# Reading an antibody interface on a lipoyl-binding domain

A phenylalanine sits on a strand of our target, with valines and acidic side chains for neighbours and a strongly acidic helical stretch nearby. The target is the lipoyl-binding domain of a probable glycine cleavage system H protein from Natronomonas pharaonis.

Target sequence: VVRVGITDFAQDELGDIVFVELPSVGDRIEHEAEFGVIESIKAVSDLYAPVSGEVVAVNDDLEDAPELVNDDPFGDGWLLEVE

Starting antibody Fv: VH: EVQLVQSGAEVKKPGASVKVSCKASGYTFTSRNMHWVRQAPGQGLEWIGYILVRTGIPTYRRKFQGRVTMTADTSTSTVYMELSSLRSEDTAVYYCARREKEKGRKVGFAYWGQGTLVTVSS VL: DVQVTQSPSSLSASVGDRVTITCRSSQSAPIPAMGNSFSWYLHKPGKAPQLLIYEASRRASGVPDRFSGSGSGTDFTLTISSLQPEDFATYYCQQRLRRFFTFGQGTKVEIK

Every structure and binding effect here is a model's prediction, with no experiment behind it. HC and LC mark the antibody's heavy and light chains, each numbered sequentially. Each step modifies the reference, the best design so far.

## Step 1: HC E102Y

Where does HC E102Y land relative to the reference?

Prediction: On par. Glutamate and tyrosine alike only graze target Asp60 from this CDR-H3 position. Elsewhere one salt bridge forms and another breaks, and the start remains our reference.

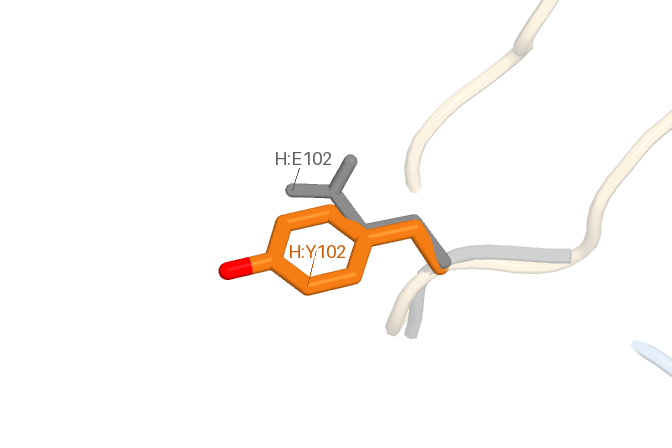
HC E102Y, old side chain gray and new orange, with target residues, blue in other close-ups, too distant to draw. These views use one predicted model apiece and draw its polar contacts as dashes; the description keeps to bonds found in a majority of the models.

## Step 2: HC R32N, K101R and K103Y

Would HC R32N, K101R and K103Y together mature affinity?

Prediction: No, affinity stays flat. HC Asn32 rests against target Asp64 as arginine did. HC Arg101 keeps the positive charge and pairs with target Asp64 as well as Asp61, while HC Tyr103 reaches target Ala57. These additions bring no net benefit.

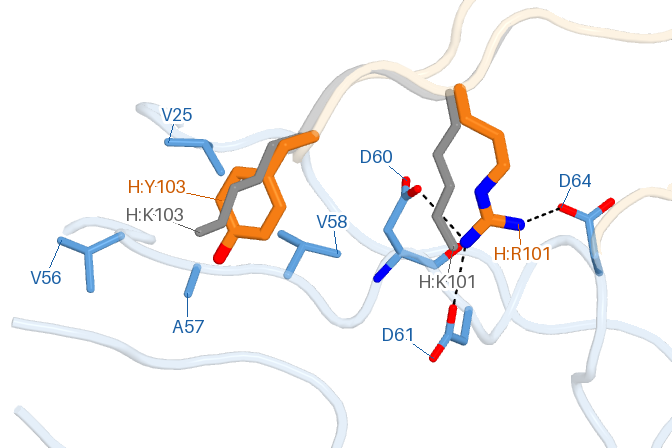
HC K101R and K103Y beside target Ala57, Asp60, Asp61 and Asp64.

## Step 3: HC R105H

Does HC R105H retain less affinity than the reference?

Prediction: No, about the same. Arginine in CDR-H3 hydrogen-bonds to the backbone of target Val25, whereas histidine merely brushes that loop. This particular bond appears dispensable.

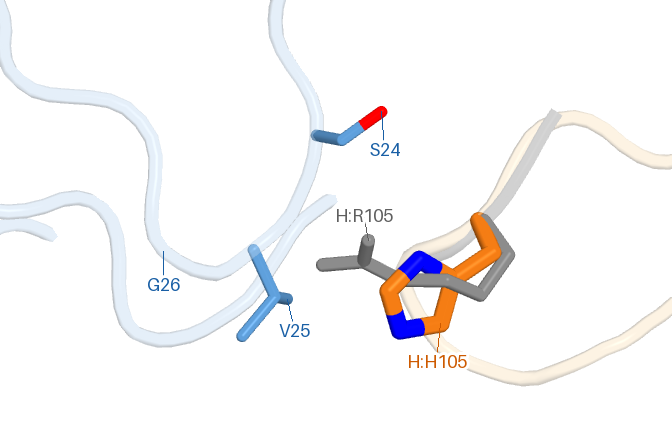
HC R105H near target Ser24, Val25 and Gly26.

## Step 4: HC Y50F and E102K, LC R98F

Do HC Y50F, HC E102K and LC R98F bring a gain in affinity?

Prediction: No, affinity is unchanged. Both HC positions are peripheral. In CDR-L3, LC Phe98 stays against target Val37 but gives up arginine's contact with Phe19 and salt bridge to Asp46. A new bridge from HC Lys106 to target Glu21 may compensate.

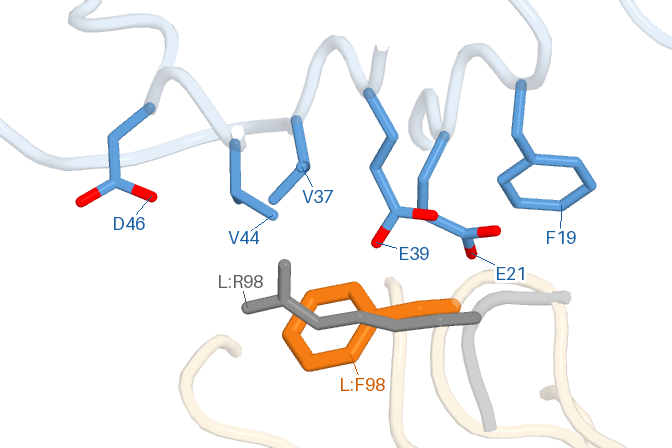
LC R98F among target Phe19, Val37 and Asp46.

## Step 5: HC K103P

Which word fits binding with HC K103P: stronger or weaker?

Prediction: Stronger, and this becomes the reference. Lysine and proline both only skim target Asp60, so contacts do not explain the gain. Proline restricts the backbone and may steady CDR-H3 in a useful shape.

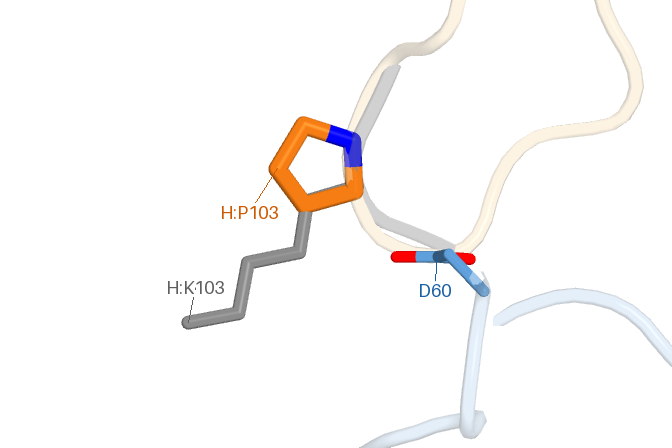
HC K103P next to target Asp60.

## Step 6: HC S31R, R32H and K101Y

What do HC S31R, R32H and K101Y do to affinity?

Prediction: It falls sharply, and the complex cannot be modelled reliably. In the reference, the two CDR-H1 residues hardly reach target Asp64, while HC Lys101 bridges to target Asp61 and Asp64. Losing that charge is a plausible cause, though no replacement is isolated.

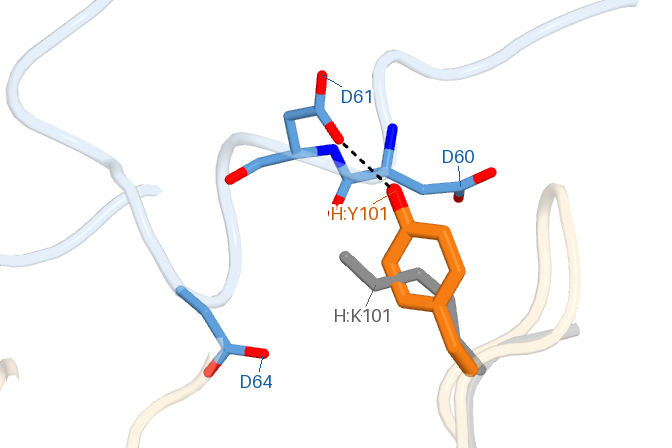
HC K101Y with target Asp60, Asp61 and Asp64.

## Step 7: LC A29N and M34L

Where do LC A29N and M34L place the design against the reference?

Prediction: Above it, so both CDR-L1 replacements carry forward. LC Asn29 hydrogen-bonds to target Glu21, where alanine had no lasting contact. LC Leu34 keeps methionine's packing against target Glu21, Leu22 and Gly36, adding Pro23 and Phe35. Either could supply the gain.

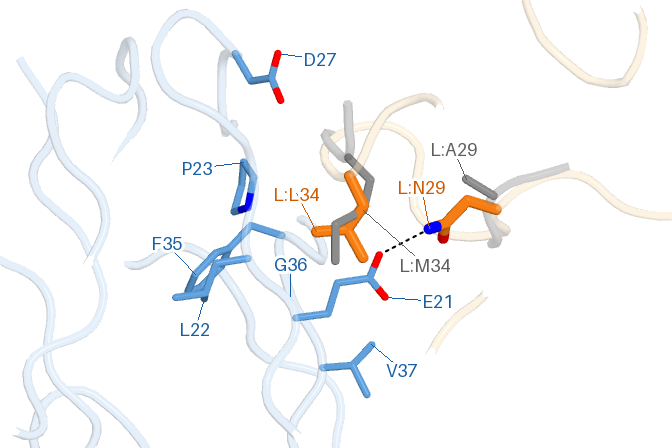
LC M34L and A29N around target Glu21, Leu22, Pro23 and Phe35.

## Step 8: HC G104F, LC R98I

Would HC G104F with LC R98I count as affinity maturation?

Prediction: No, affinity erodes badly, and no trustworthy pose emerges. HC Gly104 uses its backbone to hydrogen-bond with target Val25 and Asp60, an arrangement a bulky ring may disrupt. But LC Arg98, which lies against target Phe19, also changes, so the cause stays uncertain.

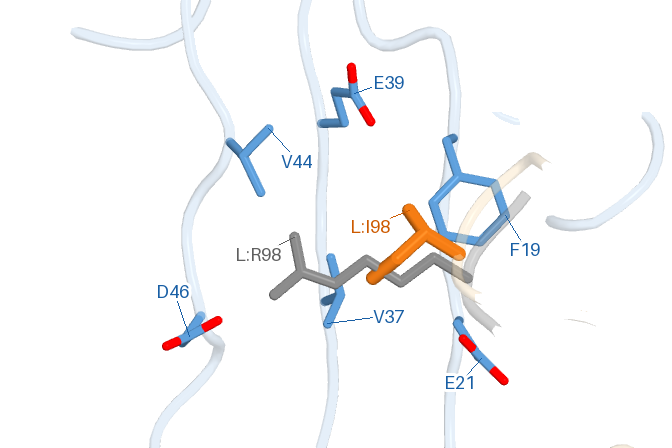
LC R98I facing target Phe19, Glu21, Val37 and Glu39.

## Step 9: HC L52I, LC R99W

Is less affinity retained with HC L52I and LC R99W?

Prediction: Yes, less. In CDR-H2, isoleucine branches closer to the backbone than leucine, and it keeps target Pro66 but loses Val18. In CDR-L3, tryptophan still meets target Phe19 and Glu39 but cannot form arginine's salt bridge to the latter. Both losses may matter.

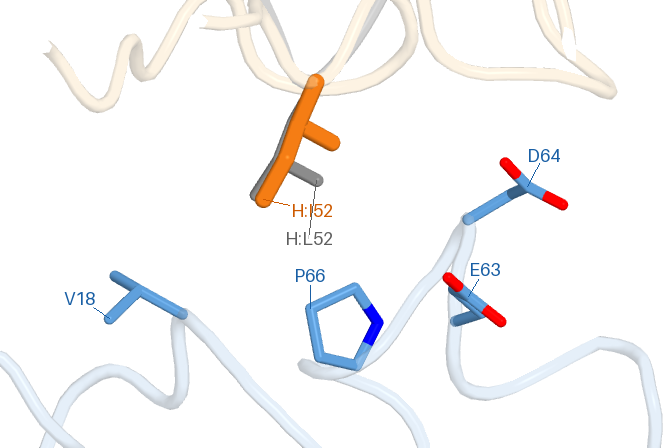
HC L52I by target Val18 and Pro66.

## Step 10: HC R32K and R105K

Are HC R32K and R105K a gain-of-affinity pair?

Prediction: No, they reduce affinity despite conserving charge. HC Lys105 preserves the bond to target Val25's backbone, but HC Lys32 loses the salt bridge to target Asp64. Lysine's shorter reach there is one possible explanation.

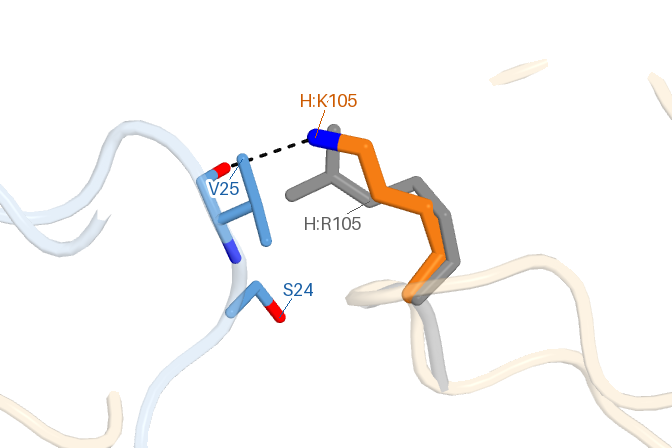
HC R105K alongside target Ser24 and Val25.

## Step 11: LC R99M

Is binding stronger or weaker with LC R99M?

Prediction: Neither; it is about equal, and arginine stays. Methionine gives up the salt bridge to target Glu39 yet lies against both Glu39 and Phe19. A long, flexible side chain apparently suffices even without charge.

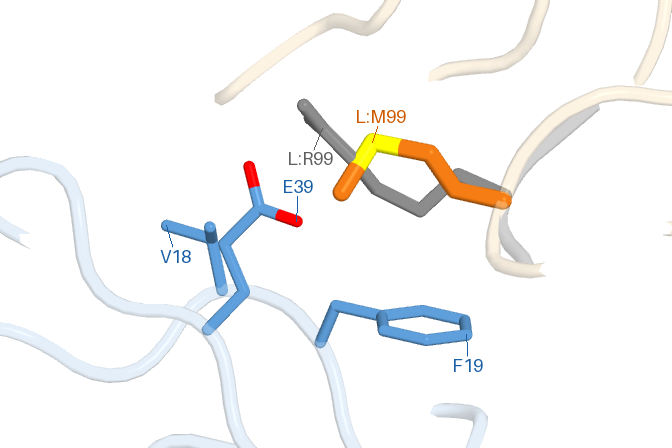
LC R99M near target Val18, Phe19 and Glu39.

## Step 12: HC R32L, LC L34Y

How does affinity respond to HC R32L with LC L34Y?

Prediction: It decreases. HC Leu32 touches target Asp64 but cannot pair with its charge as arginine does. LC Tyr34 gains a hydrogen bond to target Glu21's backbone and loses contact with Phe35. We cannot separate lost charge from added bulk.

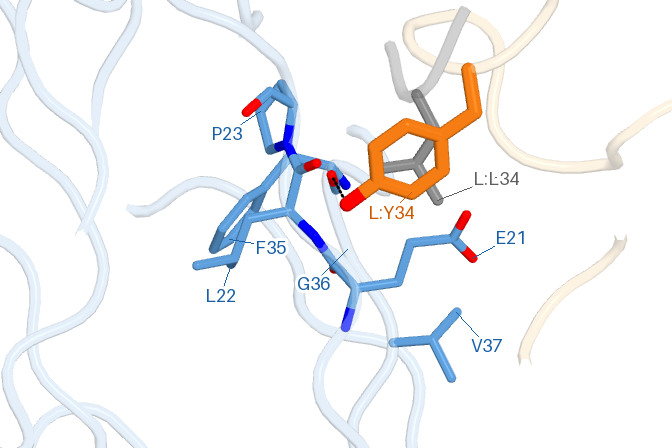
LC L34Y amid target Glu21, Leu22, Pro23 and Phe35.

## Step 13: HC P103Y, LC A33R

Where does HC P103Y with LC A33R stand relative to the reference?

Prediction: Below it. HC Tyr103 makes only glancing contacts and removes the proline that helped earlier. LC Arg33 trades alanine's packing against target Phe35 for contact with Glu30, so either replacement may cost something.

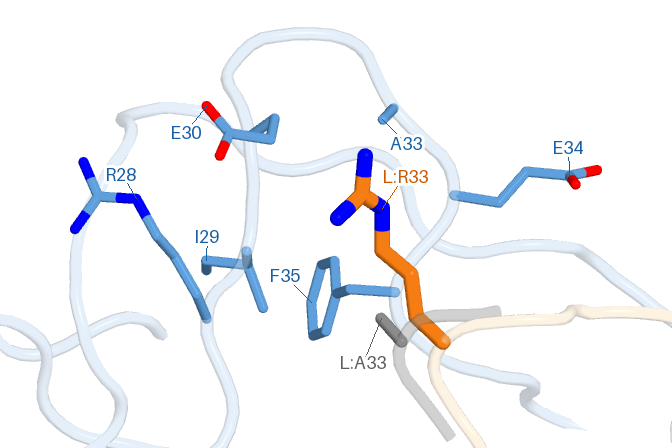
LC A33R beside target Ile29, Glu30 and Phe35.

## Step 14: LC R99F

Would you call LC R99F affinity-maturing?

Prediction: No, it erodes affinity. Phenylalanine meets target Phe19 and Glu39 without the salt bridge, but so does the tolerated methionine. Here, as in the tryptophan variant, LC Arg96 also loses contact with target Phe19, suggesting that a rigid ring disturbs its neighbours.

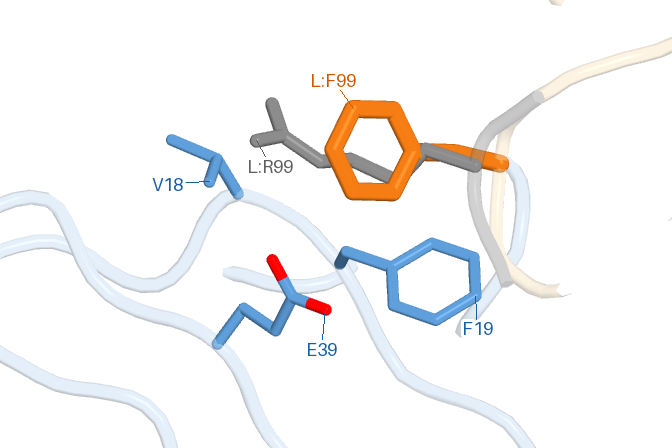
LC R99F with target Val18, Phe19 and Glu39.

## Step 15: HC R105N

Does HC R105N hold less affinity than the reference?

Prediction: Yes, it holds less. Asparagine loses the bond to target Val25 and finds no stable substitute, while HC Lys106 loses its bridge to target Glu21. Since histidine manages without the Val25 bond, a wider shift in the loop may be responsible.

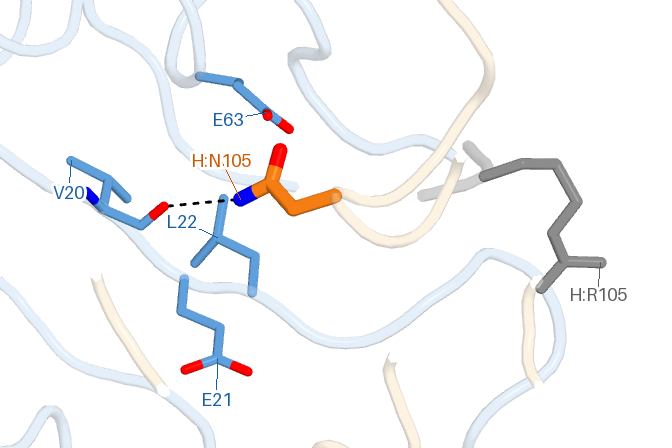
HC R105N, with the old binder overlaid on the new pose, near target Val20, Glu21, Leu22 and Glu63.

## Step 16: HC E102Y, LC L34Q and R96Q

Is there an affinity gain from HC E102Y, LC L34Q and LC R96Q?

Prediction: Yes, affinity improves, and all three enter the reference. LC Gln34 packs less widely than leucine, but its amide hydrogen-bonds to target Phe35's backbone, and neighbouring LC Gly35 now bonds to target Asp27. LC Gln96 surrenders arginine's bridge to target Glu63 and most contact with Phe19. HC Tyr102, neutral alone earlier, still just grazes target Asp60. The new CDR-L1 bonds may help, but the credit belongs to the trio.

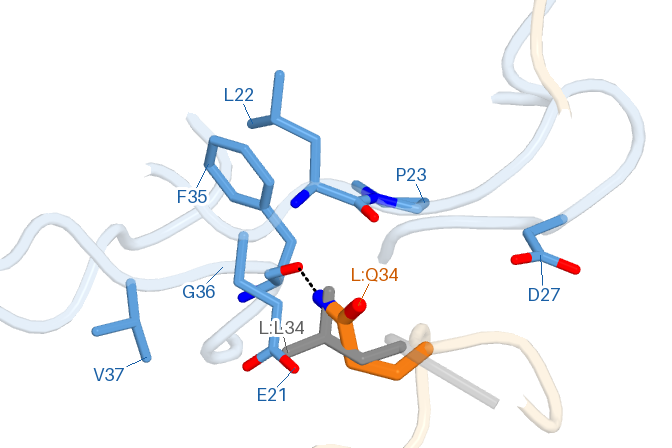
LC L34Q among target Glu21, Leu22, Asp27 and Phe35.

## Step 17: HC L52F and R54K, LC R98A

Do HC L52F, HC R54K and LC R98A make binding stronger or weaker?

Prediction: Much weaker. HC Phe52 keeps target Val18 and Pro66 and adds Asp64, but HC Lys54 loses contact with target Ala65 and the bridge to Glu67. LC Ala98 is too short to cover target Phe19 and Val37 and cannot pair with Glu21 or Glu39. The lost arginine contacts plausibly contribute.

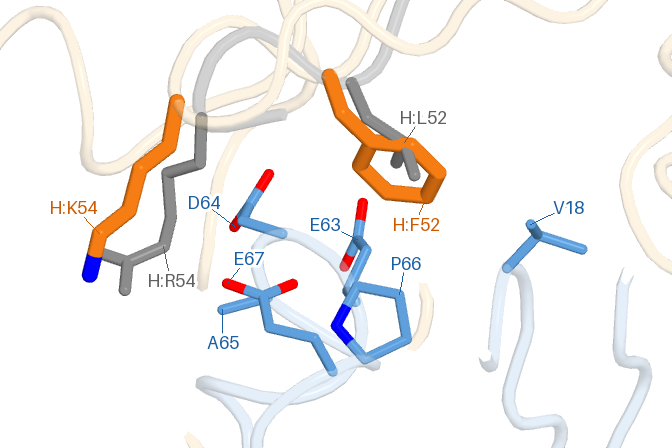
HC L52F and R54K by target Val18, Ala65, Pro66 and Glu67.

## The design with HC E102Y and K103P, LC A29N, M34Q and R96Q

The best design comes from step 16 and is predicted to be far better than the start.

Final sequence: VH: EVQLVQSGAEVKKPGASVKVSCKASGYTFTSRNMHWVRQAPGQGLEWIGYILVRTGIPTYRRKFQGRVTMTADTSTSTVYMELSSLRSEDTAVYYCARREKYPGRKVGFAYWGQGTLVTVSS VL: DVQVTQSPSSLSASVGDRVTITCRSSQSNPIPAQGNSFSWYLHKPGKAPQLLIYEASRRASGVPDRFSGSGSGTDFTLTISSLQPEDFATYYCQQQLRRFFTFGQGTKVEIK

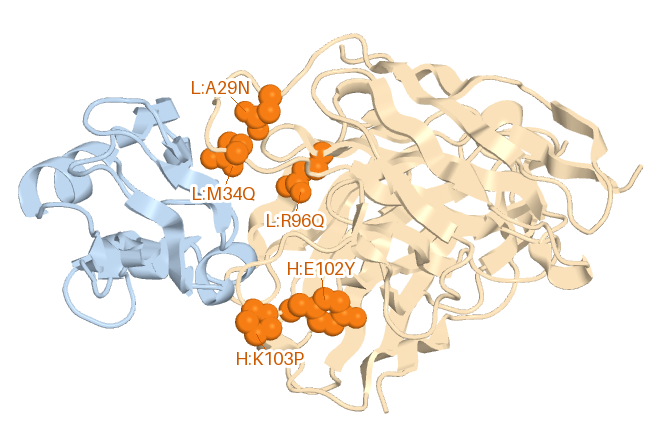
The whole complex, target pale blue and antibody pale orange, with side chains that differ from the start as orange spheres.

## What does this target want?

The predictions favor positive side chains facing its acids: HC Arg54, Arg99 and Lys101 meet target Glu67, Glu63 and Asp64, respectively. LC Arg98 and Arg99 combine salt bridges with packing over target Phe19, while HC Leu52 supplies a hydrophobic surface for target Val18 and Pro66.

They also favor hydrogen bonds to the target's backbone, from HC Asn33, HC Gly104 and LC Gln34, alongside a polar LC Asn29 facing target Glu21. Proline at HC 103 is the only replacement with a predicted gain on its own.

The predictions argue against aromatic rings at LC 99 and asparagine at HC 105. More tentatively, because these changes come in groups, they discourage rings at HC 101, HC 104 and LC 34, lysine at HC 54, lysine or leucine at HC 32, and alanine or isoleucine at LC 98.